# Side-chain choices in a minibinder against a Streptomyces dienelactone hydrolase domain

The target was a dienelactone hydrolase domain-containing protein from Streptomyces, with the sequence: MASHPLDGNGHDTAVVVAHEIYGVNEHINGVAEMLSPYRCDVFTPSFLPPGVVYAREDEPRAYREFTRAPGVAGMGNALAQYTDGLRERYRRVLCIGFSVGATSTWLASETGAVDGAVCFYGSRIRDYLDIQPTAPCLVIFAEQEPSFSVPAVAERLAGRKGVVTEVHPCRHGFCDPGSPHYSAGHSRKAWTSATQFLGLPR

The starting design was a 79-residue minibinder: MSELEKLIEELKEALKEYKKEHPDAFFSLDDFEFFIDPEIGQVLLKIKDEGMVPVKSVEELEEVLERLDKILEEEAESQ

Here is the predicted structure of the unmutated complex.
């Protein structure tokens, strides 16, 4: 049961899922399917060129092309604009991002465009620790990152207004069933935290 | 040779030397591939099953290798 003043999409809550360097692939589509039992409209915009989706084995190319355009900052700006546009139709706009999409979600959280955010293993958040989200933000880290100290970054975020951190003893990508690092148990725990944090309506 | 090409050669040599000094490390030299991103001015390290890691110095590479070895060791012990 849902009642909407705008009566356009059936629900008062929008959830925007921010993709990884690969674009809107089976992982991102699977997230949208997993959220379907909730009373929210789920959006999976692509910020890559039209029709572009990279396979995992194309990772070096996907990384290079993403870094060139839009890049994390460019995607954060585009995500903020996209979510701001949805506020005309939805009372509540939430954002959930993975990897580079998590860092882009973190950047968008400062703009006032989102009402709540969850960032899954956004390792480049370490480069943007000076921002202050304007809405509640849950940052979920994979502890086993070879490129940086996760505990050090989590400590920098400790006590930040509206920010909650979680660290799982997992590798990057542990919530993606297609990843070699997928952990069903920790993925379930992280998603329980995420859905409770966002207060997703059933 | 460009600065980035010189850095890659230094990093490749440092990787080989690290493995010589740590022959029991839980990775092999074949797990790594180096790339240049000339537009951003970075050297990127592709690590098997880990993704792309920017590396700016031999010291930074050694920190990555130490963390990776520990991660892989813990994974092997849990199996």
């Amino acid at each position: 049961m849902a009642s909407h003043p705008l009566d356009g999409n059936g629900h008062d809550t929008a959830v925007v899922v921010a993709h990884e360097i690969y674009g809107v692939n089976e992982h991102i589509n699977g997230v949208a399917e997993m959220l379907s039992p909730y009373r929210c409209d789920v959006f999976t915009p692509s910020f890559l060129p039209p029709g572009v989706v990279y396979a995992r084995e194309d990772e070096p190319r996907a990384y290079r092309e993403f870094t060139r355009a839009p890049g994390v900052a460019g995607m954060g700006n585009a995500l903020a604009q996209y979510t701001d546009g949805l506020r005309e139709r939805y009372r509540r706009v939430l954002c959930i991002g993975f990897s580079v999409g998590a860092t882009s979600t973190w950047l968008a959280s400062e703009t006032g465009a989102v009402d709540g955010a969850v960032c899954f293993y956004g390792s480049r958040i370490r480069d943007y620790l000076d921002i202050q989200p304007t809405a509640p933000c849950l940052v979920i880290f994979a502890e086993q990152e070879p490129s940086f100290s996760v505990p050090a970054v989590a400590e920098r975020l400790a006590g930040r207004k509206g920010v909650v951190t979680e660290v799982h003893p997992c590798r990057h990508g542990f919530c993606d069933p297609g990843s070699p690092h997928y952990s069903a148990g920790h993925s379930r725990k992280a998603w329980t935290s995420a859905t409770q944090f966002l207060g997703l309506p059933r | 040779m460009s600065e980035l090409e010189k850095l890659i050669e230094e990093l490749k040599e440092a990787l080989k030397e690290y493995k010589k000094e740590h022959p029991d490390a839980f990775f092999s030299l074949d797990d790594f591939e180096f790339f240049i991103d000339p537009e951003i001015g970075q050297v990127l390290l592709k690590i098997k099953d880990e993704g792309m890691v920017p590396v700016k110095s031999v010291e930074e590479l050694e920190e990555v290798l130490e963390r990776l070895d520990k991660i892989l060791e813990e994974e092997a012990e849990s199996q």

The site had a helical side, carrying target residues E59, P60, Y63, R64 and T67, with R68 just beyond, and a loop side formed by Q144 to S149, R171 and H181. The binder met the helical side mainly with its strands and the loop side mainly with helix 2. All structures and binding effects described here were inferred by computation, and none was observed experimentally.

## The binder's second and third strands

Round 1 introduced E50->F on strand 3, which came out ahead of the starting design in the prediction. The glutamate had formed a salt bridge with target R171, whereas the phenylalanine packed against both R171 and P146, and binder I71 lost its contact with R171. An aromatic ring can lie against proline and arginine alike, which may have outweighed the lost charge pair. This design became the running best.

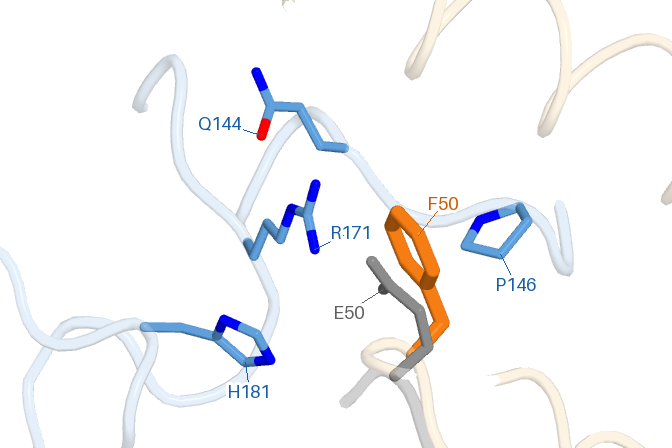
E50->F beside target Q144, P146, R171 and H181, with the old side chain in gray, the new one in orange and target residues in blue. In every panel, a dashed line is a polar contact in that particular model; the text goes by what most predictions agree on, which may be fewer bonds.

In round 2, Q42->E/K46->R/V53->I was computed to be favorable, and all three mutations were carried forward. On strand 2, binder K46 had only grazed target E59 and P60, but arginine formed a salt bridge with the first and packed on the second. Position 42 exchanged a marginal contact with target T67 for one with Y63, while I53 rested on target S147 as valine had. The new salt bridge is a plausible source of the gain, although no mutation was tested alone.

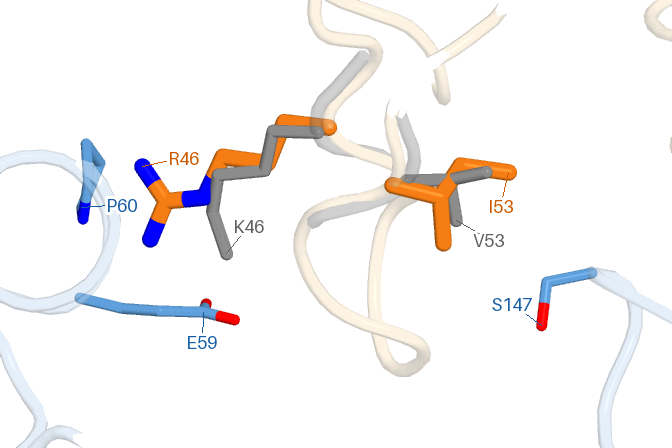
K46->R and V53->I with target E59, P60 and S147.

## Helix 2 and the neighboring sheet

L72->F, in round 3, ranked worse than the running best and was dropped. Both side chains lay at the fringe of target R171, so the ring added little. Elsewhere on helix 2, binder L68 gained contact with target P146 while I71 lost it, suggesting that the extra bulk shifted the helix unhelpfully.

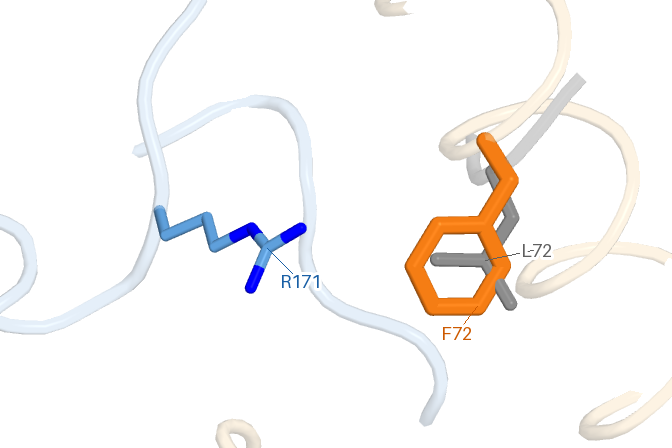
L72->F near target R171.

Predicted affinity was far lower in round 4, with L44->W/D49->Q/I71->V. In the running best, binder L44 packed on target Y63 and R64, D49 made a backbone hydrogen bond to H181, and I71 lay across Q144, E145 and P146. The variant could not be placed reliably on the target, so its contacts were unknown. Crowding by tryptophan and thinner packing by valine are both possible explanations.

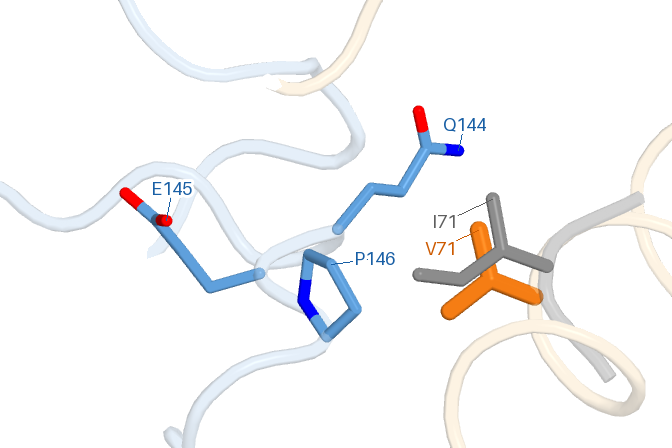
I71->V beside target Q144, E145 and P146.

Round 5 tested E75->M on helix 2, which came out behind in the prediction. Methionine packed on target Q144 and R171 but gave up the glutamate's salt bridge to R171. With binder F50 already covering that arginine, a charged partner was probably worth more than further nonpolar contact.

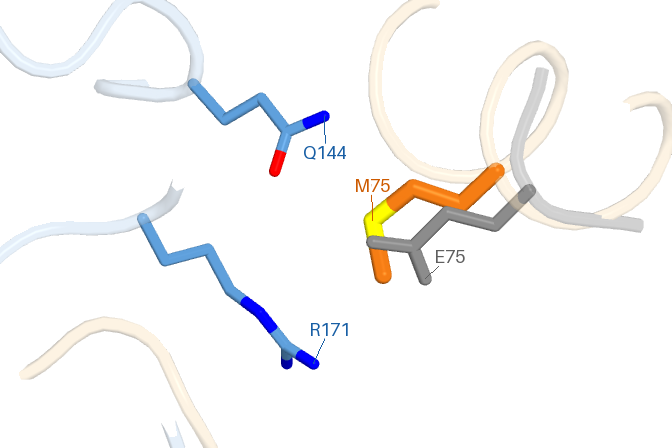
E75->M with target Q144 and R171.

The round 6 combination, E39->Y/F50->Q/M52->Y, ranked far worse. In a binder loop, Y39 packed on target T67 and R68 but lost the salt bridge to R68. Q50 hydrogen-bonded to target R171 in place of the ring's packing on R171 and P146. On strand 3, Y52 still touched target E59 and Y63, but lacked methionine's contact with P60 and its backbone hydrogen bond to E59. Gains elsewhere, including a salt bridge from binder E42 to target R124, did not compensate, and the cost could not be assigned to one mutation.

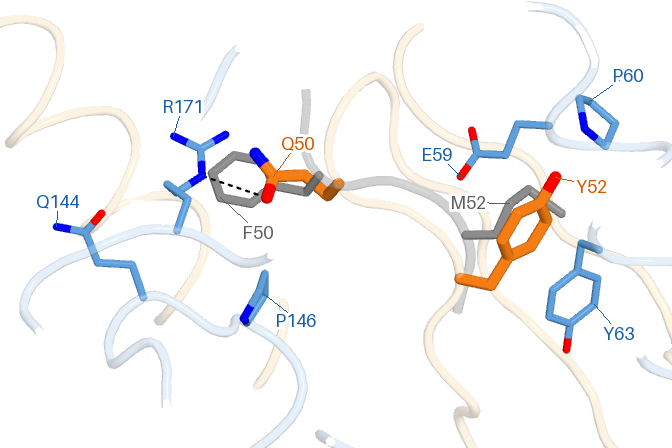
M52->Y and F50->Q with target E59, P60, Y63, P146 and R171.

For round 7, L44->F/R67->F/E75->Q was computed to be strongly unfavorable. Binder R67, on helix 2, had hydrogen-bonded to the backbone of target P146 and packed on P146 and F148. Phenylalanine cannot donate that bond, glutamine at 75 lacks the charge for a salt bridge to target R171, and a ring at 44 adds bulk beside target Y63. Any of these may have mattered, since no dependable model of the complex emerged.

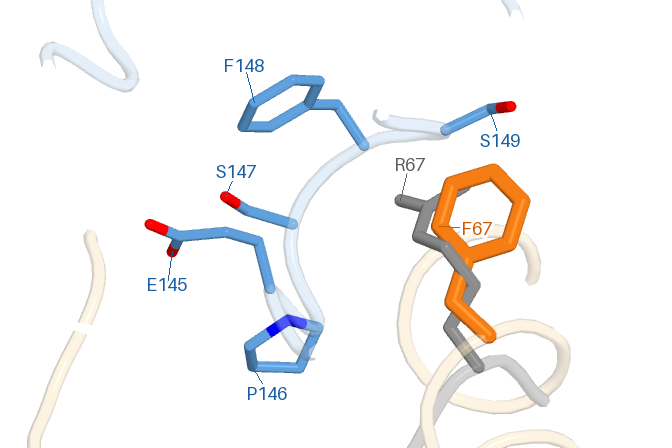
R67->F beside the target loop from E145 to S149.

## Binder position 67 at the target's P146 loop

Round 8 made the conservative mutation R67->K, and predicted affinity was much lower. Lysine preserved the positive charge and the packing on target P146 and F148, but the hydrogen bond to the P146 backbone disappeared. Charge alone was therefore insufficient, and the reach and geometry of arginine's guanidinium group seem to have mattered.

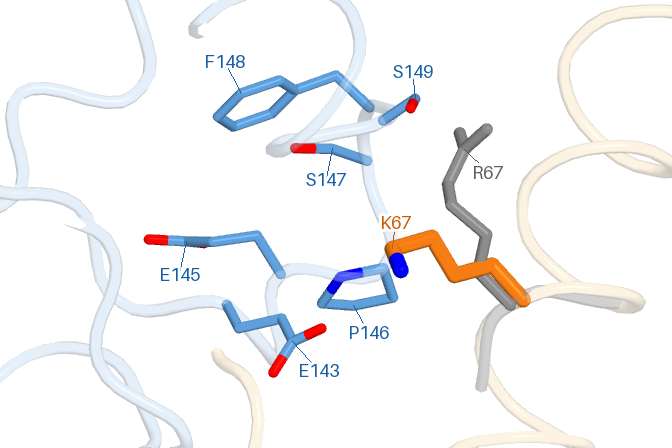
R67->K with target E145, P146, S147, F148 and S149.

With R67->W in round 9, the design fell far behind the running best in the prediction, and its position on the target was left uncertain. Tryptophan has a hydrogen-bond donor, but its rigid ring is probably unable to follow arginine's path to the target P146 backbone while packing on F148.

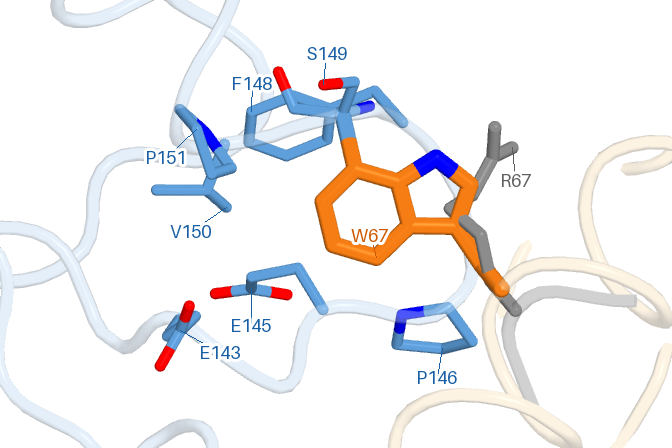
R67->W with target E145, P146, F148, S149 and V150.

## Contacts around target H181, Y63 and P146

Round 10 placed D49->Y in the binder loop before strand 3, and it ranked worse. The backbone hydrogen bond to target H181 persisted, and the ring found no new partner. The contacts did not explain the decline, though aspartate may suit the shape of this turn better.

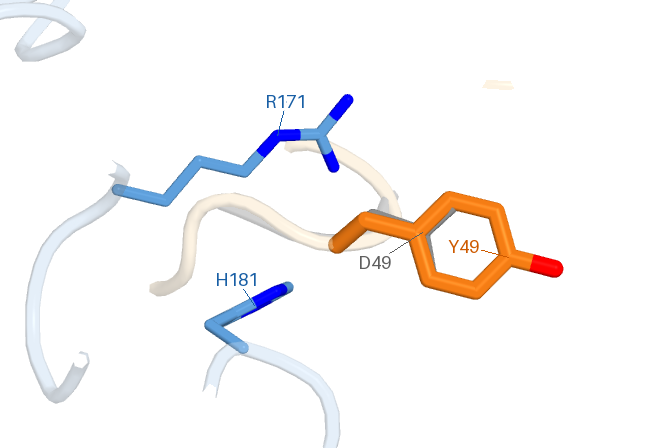
D49->Y near target R171 and H181.

M52->F was computed to be unfavorable in round 11. Phenylalanine packed on the same target residues as methionine, E59, P60 and Y63, but the backbone hydrogen bond to E59 was absent. Binder I53 also gained contact with target P146, and I40 lost contact with target R64. A flexible side chain may fit this surface with less adjustment than a rigid ring requires.

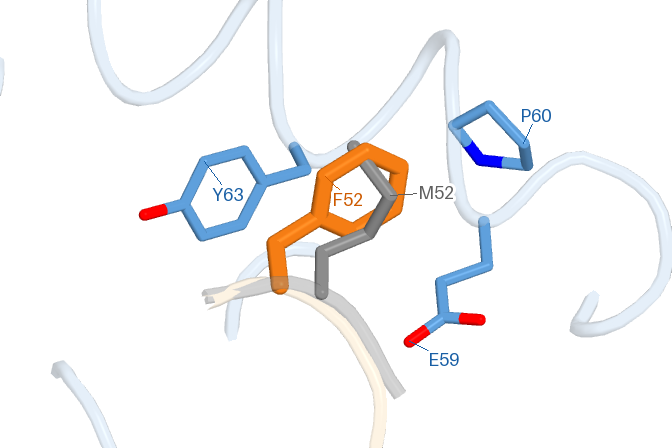
M52->F against target E59, P60 and Y63.

In round 12, I71->E gave far lower predicted affinity and no trustworthy binding geometry. Isoleucine had supplied a nonpolar surface against target Q144, E145 and P146. A carboxylate there would probably be costly to bury and might be repelled by E145.

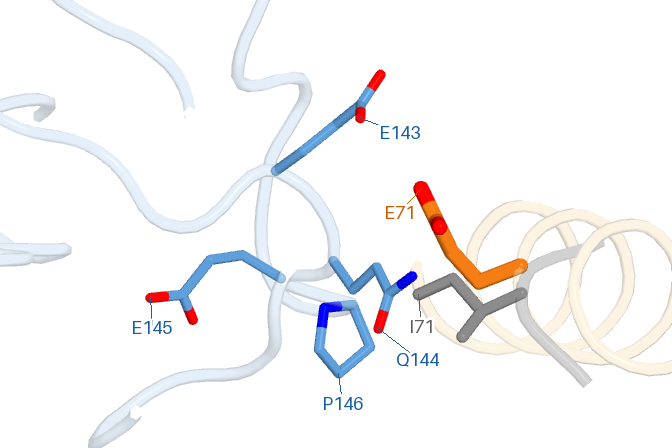
I71->E beside target E143, Q144, E145 and P146.

Round 13 returned to binder position 67 with R67->M, which ranked far worse. Methionine packed on target P146 and S149, and binder L68 also reached P146, but both the F148 contact and the hydrogen bond to the P146 backbone were lost. As with lysine, a long side chain without that bond appeared to be a poor substitute.

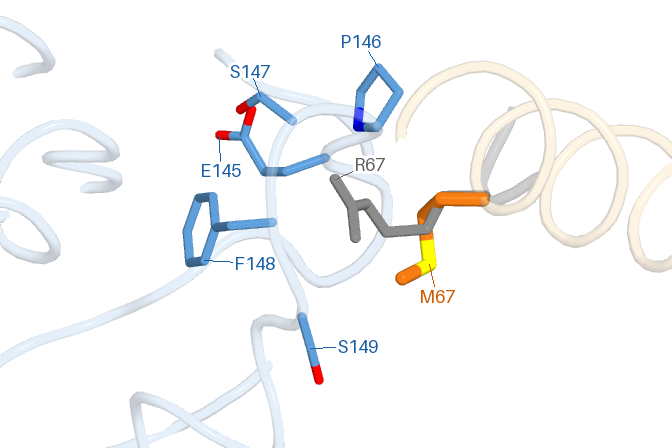
R67->M with target P146, F148 and S149.

The prediction put M52->W/V64->I/R67->F well behind the running best in round 14, without settling on a credible complex. The mutations enlarged binder M52, which lay on target E59, P60 and Y63, and binder V64, which lay on target P146, while removing the R67 hydrogen bond. Given the single mutations at 67, losing arginine could have been sufficient, so little could be concluded about I64.

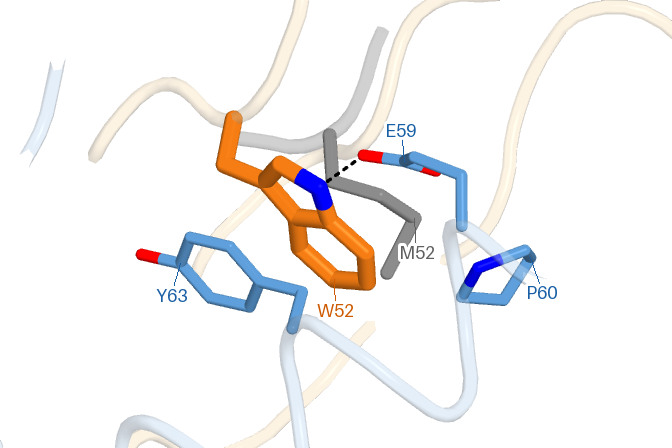
M52->W against target E59, P60 and Y63.

## Strand 2 against the target helix

Round 15 introduced L44->T, which was computed to be favorable and became the running best. Leucine had packed on target Y63 and R64, whereas threonine touched only Y63, and binder M52 lost its backbone hydrogen bond to target E59. These losses do not account for an improvement, although a smaller, β-branched residue may suit the strand and sit more easily against the helix. The result also suggested that the M52 hydrogen bond was dispensable.

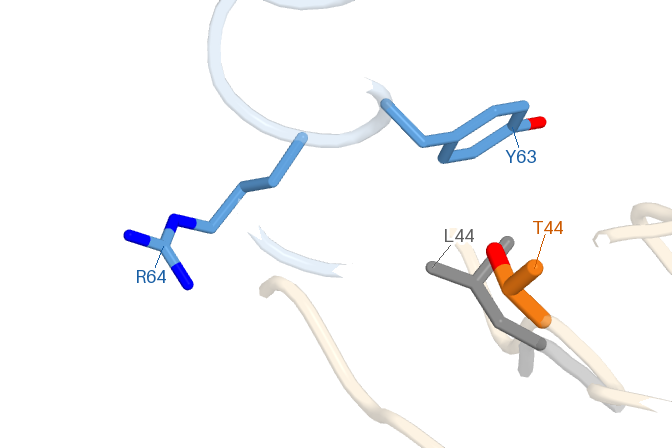
L44->T beside target Y63 and R64.

In round 16, R46->Y lowered predicted affinity and was not retained. Tyrosine kept the packing on target P60 but could not form arginine's salt bridge with E59. Binder M52 regained its backbone hydrogen bond to E59 while losing its packing there, and binder D37 lost contact with target R64. The decline was consistent with E59 favoring a positive partner.

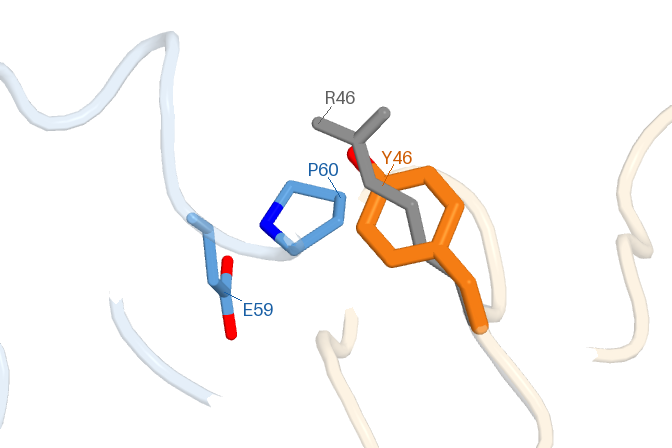
R46->Y with target E59 and P60.

## The interface as a whole

The best design overall came from round 15 and carried Q42->E/L44->T/K46->R/E50->F/V53->I. It ranked far better than the starting design, and its interface was modelled with confidence.

Its sequence was: MSELEKLIEELKEALKEYKKEHPDAFFSLDDFEFFIDPEIGEVTLRIKDFGMIPVKSVEELEEVLERLDKILEEEAESQ

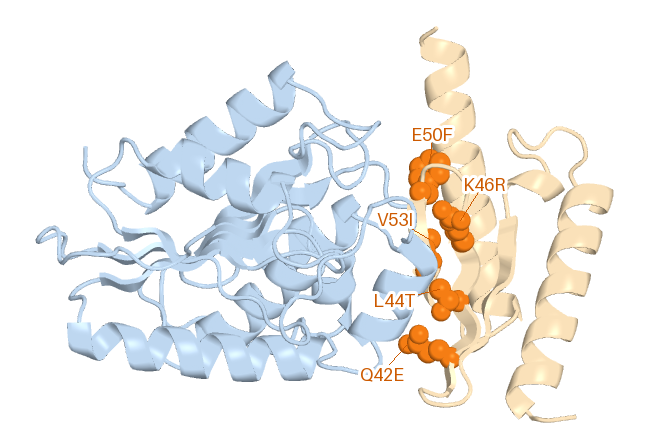
The final complex, with the target in pale blue, the binder in pale orange and side chains that differ from the start as orange spheres.

On the loop side of this target, the predictions favored arginine at binder position 67, hydrogen-bonded to the P146 backbone and packed on F148. They favored nonpolar cover around target P146 from binder F50 and I71, with V64 alongside, and a glutamate at 75 to pair with target R171. Aspartate was preferred to tyrosine at binder position 49, near target H181.

On the helical side, they favored a small threonine at binder position 44 against target Y63, arginine at 46 for target E59, and flexible methionine at 52 across E59, P60 and Y63. Binder D37 and E39 paired with target R68 in the final model, though neither was tested alone. The changes to avoid, by these predictions, were replacing binder R67, placing an acid at 71, removing the charge at 46 or 75, and adding aromatic bulk at 49, 52 or 72.